# Binder side chains on the exposed face of a Nostocales toxin

Target, the cytotoxic translational repressor of a toxin-antitoxin stability system from Nostocales: MSYQVQVLSTAVQQIERLNSQVQQQVMKKLEDLASNPIPEGARNLAVGENLYLVVINEYRIVYHIQEQDLLITVTKVAHSQDY

Starting binder, a minibinder of 94 residues: MRVYKITEEEKELYREIGREVIEEARRKGYRPPSEEEVERELRETGEELKRAGYSPKEIEVIVTINLYVLMGVDLEEAAREIARILSELRARAR

Computed backbone of the complex, before any changes:
């Protein structure tokens, strides 16, 4: 079962500001989410709201899961240097 | 296609969320987001989520989380603070 992954335009802009190596890591992670939406290490940030966070090295990806539509919406991508 | 805009009441609520996040960041010693970062998050992410059919409650949660991600705070701390802020604002709306 595979989810469709959409990325909000604000998150696309955030991805575009990352260097190319980080962009590739983020895109790979998004592809993996399509087949495994709650991977090991994902955190549920708001119980009952289906909002999740995955952390990969230097960046954070916030996403929402709509199970009935098999849809993942990426709402934020932030490089850890921003903290 | 019609662009859905957030209401004035929603704008005020989201600005209250931003103020609470900034105050909490100062209290905890975190770097607060700038007012411009808060405004941009509300406008760009909030309006896009509304167009995507998200409820006001879902938008509040998502925007608040995104502000905490900007600050780089601990993720468990972010979850606890979000619940507190939203509970406070809902009490005021009543």
């Amino acid at each position: 079962m595979s989810y469709q992954v959409q990325v909000l335009s604000t998150a696309v802009q955030q991805i575009e500001r990352l260097n190319s190596q980080v962009q590739q890591q983020v895109m790979k992670k998004l592809e993996d989410l399509a087949s495994n939406p709650i991977p090991e290490g994902a955190r549920n940030l708001a119980v009952g709201e289906n909002l999740y966070l995955v952390v990969i090295n230097e960046y954070r990806i916030v996403y929402h899961i709509q199970e009935q539509d098999l849809l993942i919406t990426v709402t934020k991508v932030a490089h850890s240097q921003d903290y | 296609m019609r662009v859905y805009k957030i209401t004035e009441e929603e704008k005020e609520l989201y600005r209250e969320i931003g103020r609470e996040v900034i105050e909490e960041a100062r209290r905890k010693g975190y770097r607060p987001p700038s007012e411009e970062e808060v405004e941009r998050e509300l406008r760009e992410t909030g309006e896009e989520l509304k167009r995507a059919g998200y409820s006001p409650k879902e938008i509040e949660v998502i925007v608040t989380i995104n502000l905490y991600v900007l600050m780089g705070v601990d993720l468990e701390e972010a979850a606890r603070e979000i619940a507190r802020i939203l509970s406070e604002l809902r009490a005021r709306a009543r």

## The site and the starting interface

Toxins of this kind act on translation and are held in check by a partner antitoxin. The sequence shown may be one domain of the full protein. The structures and binding outcomes below are computed by a predictive model; none is measured.

The binder meets a mixed surface on the target. Leu8, Leu45, Leu51, Leu53 and Val62 offer hydrophobic contact, Arg43 and Lys76 carry positive charge, and Glu49 carries negative charge. In the starting model, helix 2 of the binder places Glu41 in a salt bridge with target Lys76, and Glu44, Thr45, Glu48 and Leu49 near target residues Leu8 to Thr10. Helix 3 crosses the strands with Ile62, Ile65, Asn66, Val69 and Leu70. Helix 4 adds Leu75 against Leu53 and Glu76 in a salt bridge with Arg43, while Tyr54, in a loop, reaches His64 and Thr73. This starting binder is the first working design, and each mutant is compared with the working design of its moment.

## The end of helix 3 and the start of helix 4

The first mutant carries Val69→His, on helix 3. It is predicted to bind about as tightly as the working design, which is kept. Val69 rests against target Lys76; His69 does the same, adds a hydrogen bond to it and reaches Ala78. Elsewhere, Asn66 loses its hydrogen bond to the backbone of target Thr75, which may offset the gain.

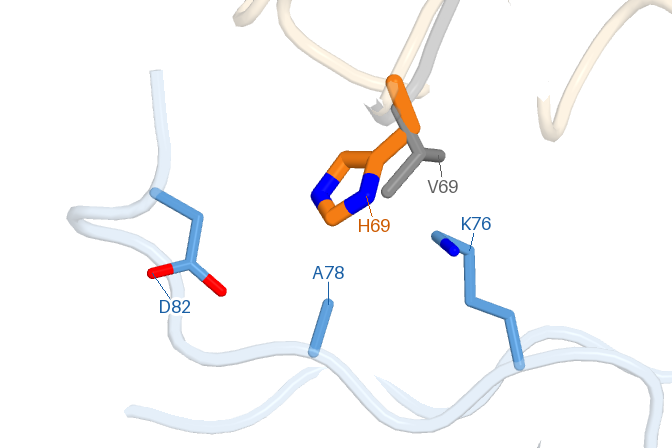
Val69→His beside target residues Lys76, Ala78 and Asp82, with the old side chain in gray, the new one in orange, the target's residues in blue, and the old binder laid onto the new pose. Throughout, dashed lines are the polar contacts of just the one model drawn; a bond that most other predictions lack is treated as absent in the text.

The next mutant joins Lys57→Thr on helix 3 to Leu75→Trp on helix 4. Its predicted binding is level with that of the working design, which does not change. Residue 57 has no steady target contact before or after. Leu75 lies against target Leu53, and Trp75 keeps that contact while also covering Arg43. The larger aromatic surface is evidently tolerated here, though it brings no predicted benefit in this pairing.

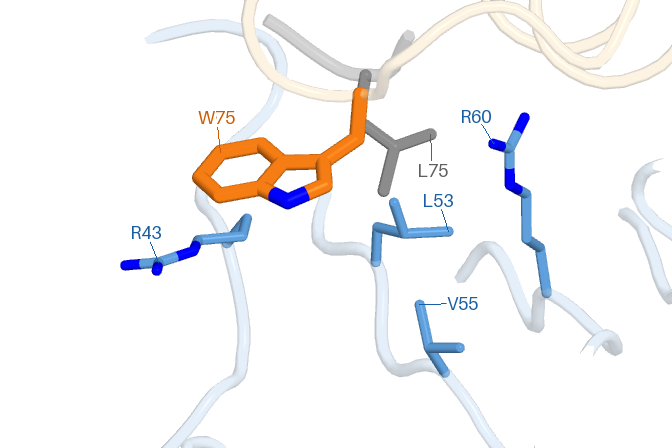
Leu75→Trp beside target residues Arg43, Leu53, Val55 and Arg60.

Val61→Ile/Val69→Tyr places both substitutions on helix 3. This mutant is predicted to bind more weakly, and the working design stands. Val61 lightly touches target Ala46, Glu49 and Leu51, and Val69 rests against Lys76. The model settles on no reliable placement for the mutant, so its new contacts cannot be read. The added bulk of Tyr69 may be hard to accommodate, but the pair does not show which substitution is responsible.

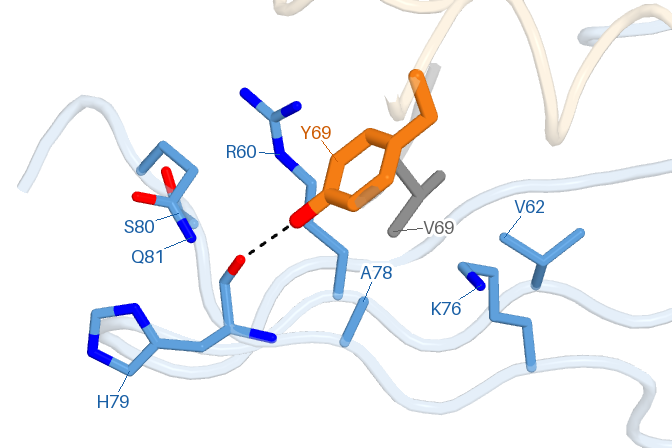
Val69→Tyr beside target residues Arg60, Val62, Lys76, Ala78, His79, Ser80 and Gln81.

## Lys76 and its surroundings

Glu41→Met is a single substitution on helix 2. The mutant is predicted to bind more weakly than the working design, which is retained. Glu41 forms a salt bridge with target Lys76. Methionine has no charge and cannot replace that pairing, which probably accounts for the loss, although the mutant's own interface is not confidently modelled.

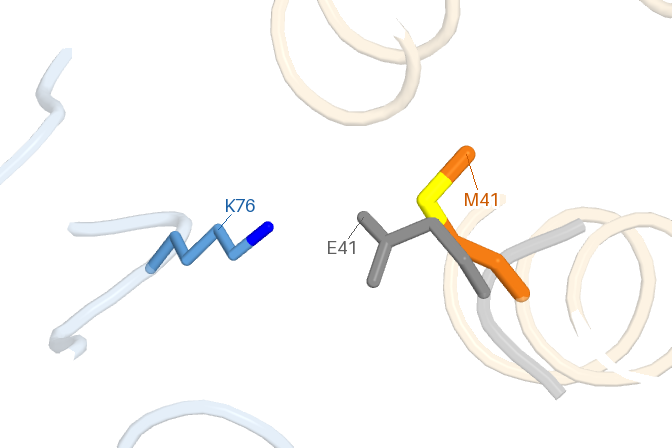
Glu41→Met beside target residue Lys76.

Val69→Trp/Gly72→His/Leu75→Phe spans the end of helix 3, the following loop and the start of helix 4. Weaker binding is predicted, so the working design remains. Val69 rests against target Lys76, Gly72 makes slight contact with Arg60 and Tyr83, and Leu75 lies against Leu53. All three side chains become larger, and crowding is a plausible cause. Without a dependable pose, the loss cannot be assigned to any one of them.

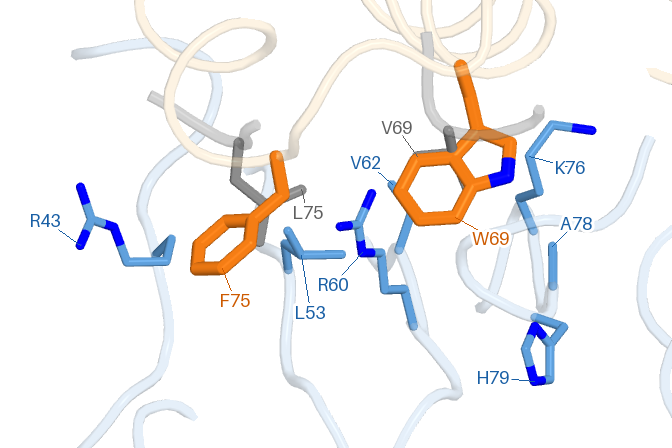
Leu75→Phe and Val69→Trp beside target residues Arg43, Leu53, Arg60, Val62, Lys76, Ala78 and His79.

Ile62→Thr/Leu70→Gln/Glu76→Pro changes two positions on helix 3 and one on helix 4. The prediction is no clear change, and the working design is kept. Ile62 touches target Leu51 and Thr75, whereas Thr62 retains only Thr75. Gln70 exchanges leucine's contact with Lys76 for a hydrogen bond to the same residue. Pro76 still touches Arg43 but, being uncharged, loses the salt bridge. Lys57 gains contact with Glu49, and Val69 moves from Lys76 to Val62. These gains and losses may roughly cancel.

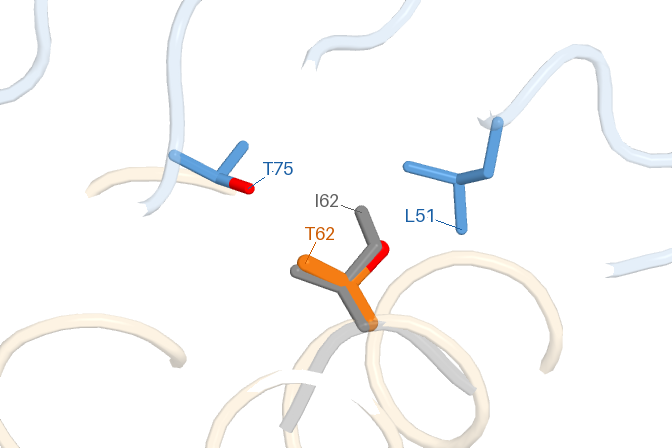
Ile62→Thr beside target residues Leu51 and Thr75.

Asn66→Tyr, on helix 3, is made alone. It is predicted to weaken binding, and the working design is unchanged. Asn66 hydrogen-bonds to the backbone of target Thr75 and lies against Lys76. Tyrosine lacks the amide group and is much bulkier, so it probably cannot take over this role. No trustworthy pose shows where it goes instead.

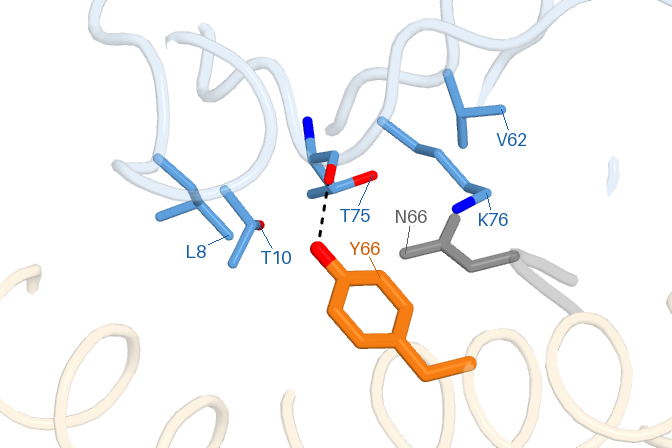
Asn66→Tyr beside target residues Leu8, Thr10, Val62, Thr75 and Lys76.

## The Glu49 edge, the loops and Asn66

Glu58→Asn lies on helix 3, near the target's Glu49. This mutant is predicted to bind as tightly as the working design, give or take, and is not carried forward. Glu58 grazes target Glu49 and His64; Asn58 grazes Glu49 alone. The substitution removes a negative charge facing another negative charge, but asparagine puts no firm contact in its place. The backbone of Val73 gains a hydrogen bond to Arg60.

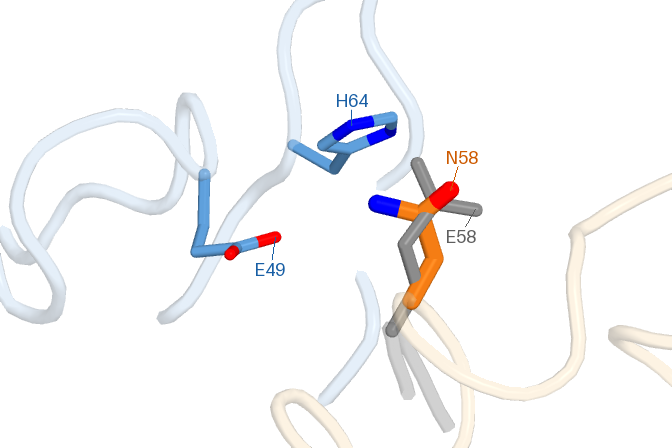
Glu58→Asn beside target residues Glu49 and His64.

Arg31→His/Tyr54→Asn/Asn66→Ser combines two loop positions with one on helix 3. The mutant is predicted to bind more weakly, and the working design stays in place. Arg31 makes slight contact with target Asp82 and Tyr83. Tyr54 lies against His64 and hydrogen-bonds to His64 and Thr73, while Asn66 holds the backbone of Thr75. Asn54 lacks the aromatic ring and Ser66 lacks the amide, so either could contribute, but the model gives no firm pose and the shares cannot be separated.

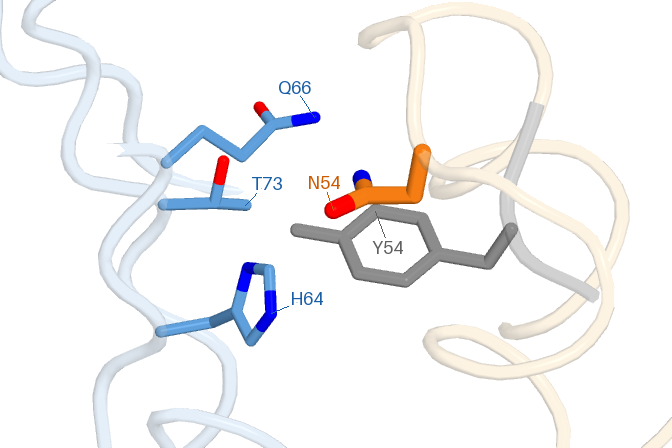
Tyr54→Asn beside target residues His64, Gln66 and Thr73.

Asn66→Leu/Gly72→Asp pairs helix 3 with the loop after it. Binding is again predicted to be weaker than in the working design, which is kept. Leu66 cannot form the hydrogen bond that Asn66 makes to the backbone of target Thr75, a likely part of the loss. Gly72 makes only slight contact with Arg60 and Tyr83, and the effect of Asp72 is unresolved because the pose is uncertain.

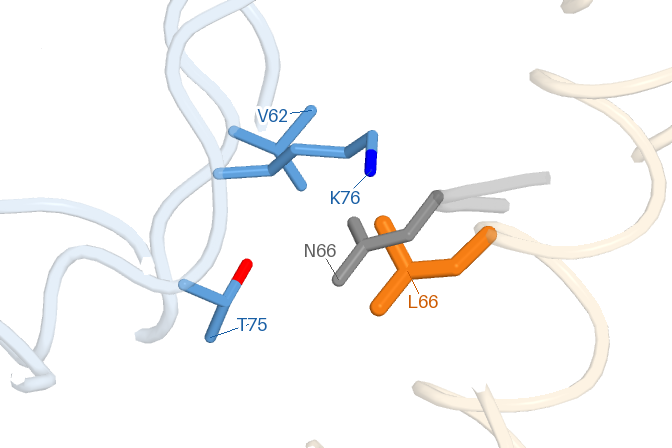
Asn66→Leu beside target residues Val62, Thr75 and Lys76.

Glu48→Leu/Asn66→Trp/Met71→Ile alters helix 2 once and helix 3 twice. It is predicted to bind more weakly, leaving the working design as it was. Glu48 touches target Leu8 and Ser9 and hydrogen-bonds to Ser9, through both its side chain and its backbone. Asn66 makes its usual contacts with Thr75 and Lys76, and Met71 grazes Tyr83. Leu48 and Trp66 both give up hydrogen-bonding groups found at these positions, a probable handicap, but no confident interface exists to divide the blame.

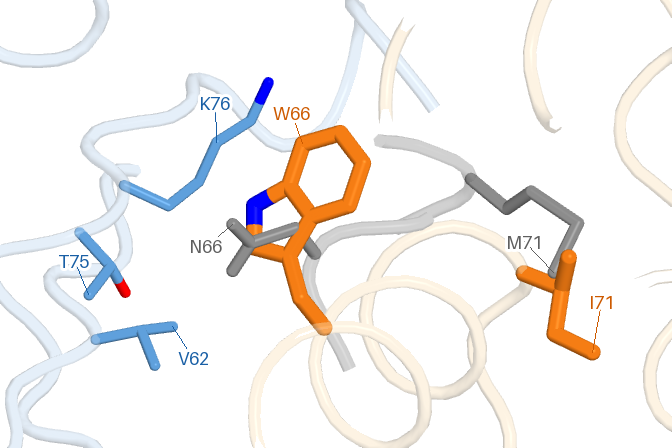
Asn66→Trp and Met71→Ile beside target residues Val62, Thr75 and Lys76.

## Charged edges and the contact with Leu45

Glu58→Lys returns to the helix 3 position near target Glu49. This mutant is predicted to bind more tightly and becomes the working design. Where Glu58 only grazes Glu49 and His64, Lys58 forms a salt bridge with Glu49, hydrogen-bonds to its backbone and lies against both residues. The reversal from like to opposite charge is the likely reason, and it fits the unchanged prediction for neutral Asn58.

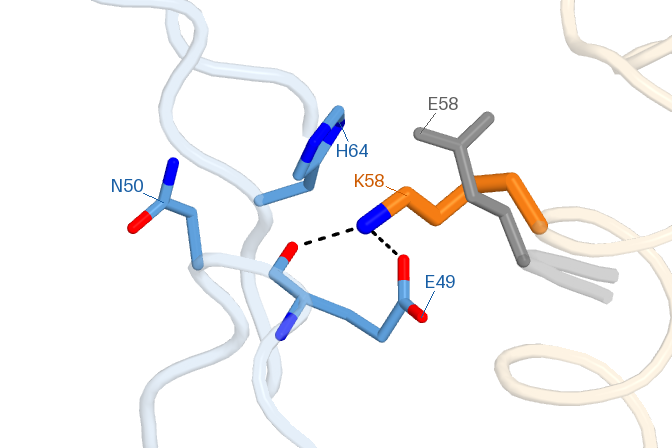
Glu58→Lys beside target residues Glu49, Asn50 and His64.

With Lys58 in place, Glu76→Asp is tried on helix 4. Predicted binding holds steady, and the working design is not replaced. Asp76 preserves the salt bridge with target Arg43 but loses the broader contact that Glu76 makes. The charge is the same and the side chain shorter, consistent with a small net effect. Ile65 and Val69 gain contact with Val62, while Tyr54 loses its hydrogen bond to Thr73.

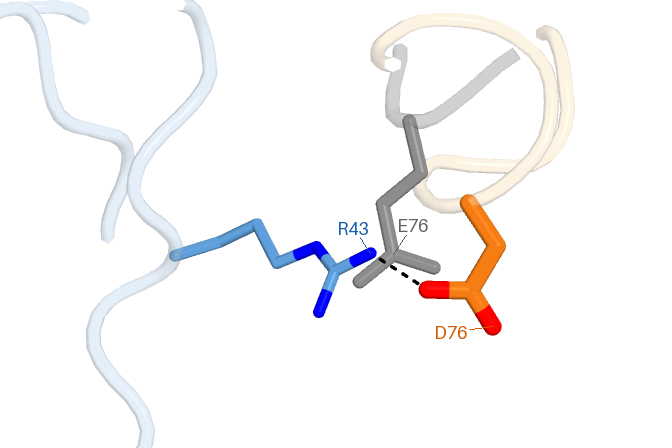
Glu76→Asp beside target residue Arg43.

Ile65→Val, on helix 3, is another single substitution. The mutant is predicted to bind about equally well, so the working design continues. Ile65 rests against target Leu45. Val65 touches Leu45, Val47, Leu51 and Val62, all lightly, and Lys58 gives up its packing against Glu49. Both side chains are hydrophobic, which may explain why the smaller one is tolerated.

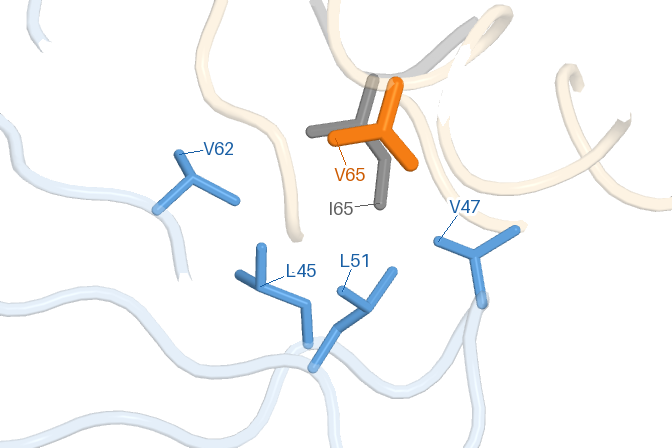
Ile65→Val beside target residues Leu45, Val47, Leu51 and Val62.

## The helix 2 flank, Arg43 and the middle of helix 3

Ala52→Arg/Ala79→Ile extends side chains on helices 2 and 4. Tighter binding is predicted, and this mutant is the new working design. Ala52 has no steady target contact, whereas Arg52 hydrogen-bonds to target Gln6 and covers Leu8. Ala79 grazes Leu45, Ala46 and Val47; Ile79 lies against Arg43. Longer side chains appear to reach surface that alanine leaves open, though the pair does not reveal their separate shares. Some contacts of Lys58 and Glu76 are lost, while Val69 gains contact with Val62.

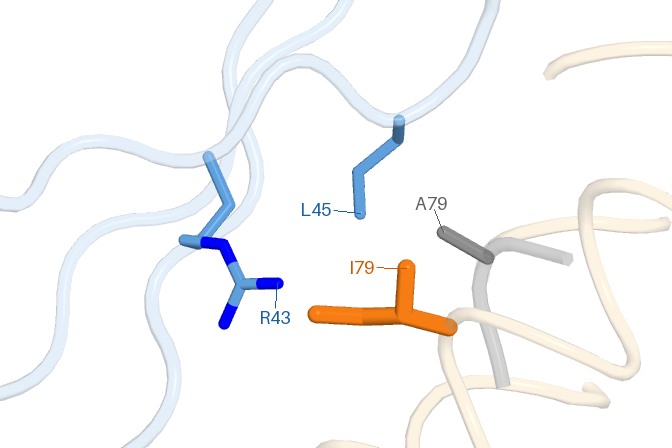
Ala79→Ile beside target residues Arg43 and Leu45, with the old binder laid onto the new pose.

Ile17→Val/Val61→Thr/Thr64→Val changes helix 1 once and helix 3 twice. The mutant is predicted to bind more tightly and is carried forward as the working design. Residues 17 and 64 have no steady target contact before or after. Val61 rests against target Glu49, while Thr61 only grazes Ala46, Glu49 and Leu51. Glu44 gains a hydrogen bond to Thr10, but Arg31, Pro33 and Val69 lose contacts. The interface does not explain the improvement, and no single substitution can be credited.

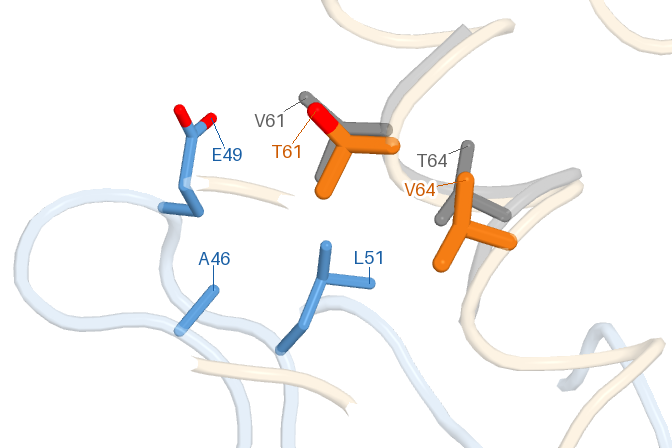
Val61→Thr and Thr64→Val beside target residues Ala46, Glu49 and Leu51.

Thr45→Asp/Ile62→Met/Leu75→Tyr touches helices 2, 3 and 4. It is predicted to bind far more weakly, and the working design is retained. Asp45 gains a hydrogen bond to target Thr10 and a salt bridge with Lys76. Met62 keeps Leu51 but trades Thr75 for His64, and Tyr75 stays against Leu53. Against this, Glu44 loses its hydrogen bond to Thr10, and Asn66 loses the one to the backbone of Thr75. Such a large drop is not fully explained by these contacts.

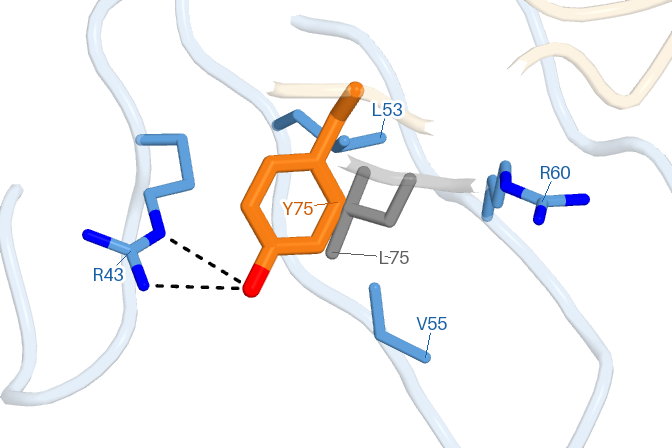
Leu75→Tyr beside target residues Arg43, Leu53, Val55 and Arg60.

Glu48→Lys/Thr61→Ile acts on helix 2 and helix 3. This mutant, too, is predicted to bind far more weakly, and the working design does not change. Lys48 keeps contact with target Leu8 and a hydrogen bond to Ser9, but loses the bond to the Ser9 backbone. Ile61 rests against Glu49. Glu44 touches Thr10 without its former hydrogen bond. The reversed charge at position 48 may contribute, but the contacts alone hardly account for the size of the loss, and the two substitutions are not separated.

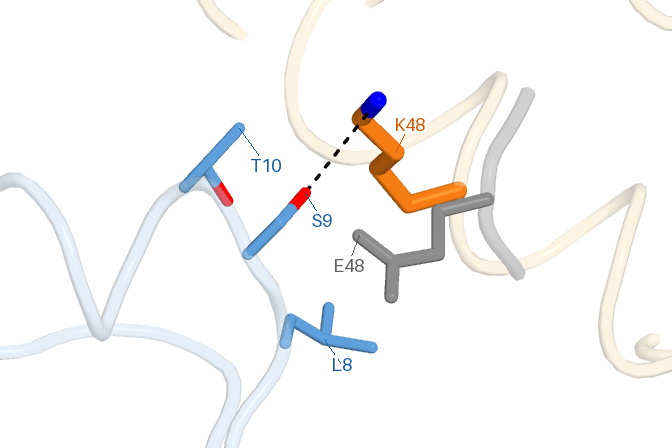
Glu48→Lys beside target residues Leu8, Ser9 and Thr10.

## The final design

The best design is therefore the one carrying Glu58→Lys, Ala52→Arg/Ala79→Ile and Ile17→Val/Val61→Thr/Thr64→Val. It is predicted to bind far more tightly than the starting binder, with a confidently modelled interface.

Final binder: MRVYKITEEEKELYREVGREVIEEARRKGYRPPSEEEVERELRETGEELKRRGYSPKKIETIVVINLYVLMGVDLEEAIREIARILSELRARAR

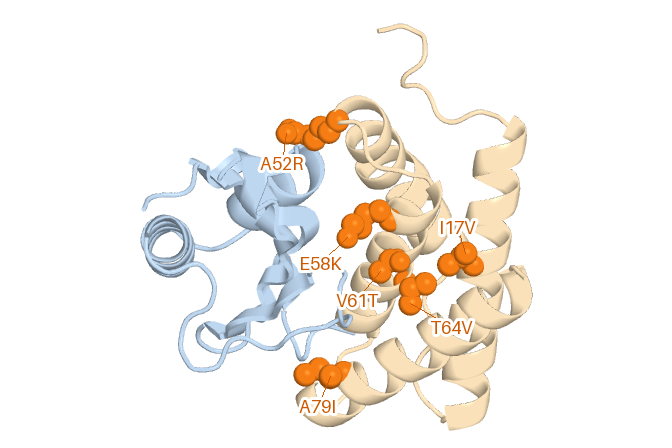
The whole final complex, with the target in pale blue, the binder in pale orange, and the side chains that differ from the start as orange spheres.

## What this target wants from a binder

The predictions favor charge matched to the target's own. Position 58 gives the clearest lesson: a positive side chain suits Glu49, where a negative or neutral one gains little. Position 41 favors a negative side chain for Lys76, since methionine alone weakens predicted binding. At 76, a negative residue pairs with Arg43, but aspartate serves about as well as glutamate, and even proline is tolerated alongside other changes.

Asn66 is best left alone. Tyrosine weakens predicted binding by itself, and serine, leucine and tryptophan appear only in weaker combinations. Glu48 and Tyr54 also merit caution, although their replacements are never tested alone.

Across the hydrophobic strands, positions 62, 65 and 75 carry nonpolar contacts in the final design. Valine is tolerated at 65. At 75, tryptophan is tolerated in one pairing, while phenylalanine and tyrosine occur in weaker combinations, so aromatic size alone does not decide the outcome. Position 69 accepts valine or histidine; tyrosine and tryptophan there appear only in weaker mutants, which makes large aromatics a risk rather than a proven fault.

At the edges, arginine at 52 and isoleucine at 79 are favored as a pair. The changes at 17, 61 and 64 are likewise favored only as a group, for reasons the interface does not show. Gained contacts are not a sufficient guide either: the mutant with Asp45 acquires a salt bridge and is still predicted to bind far more weakly.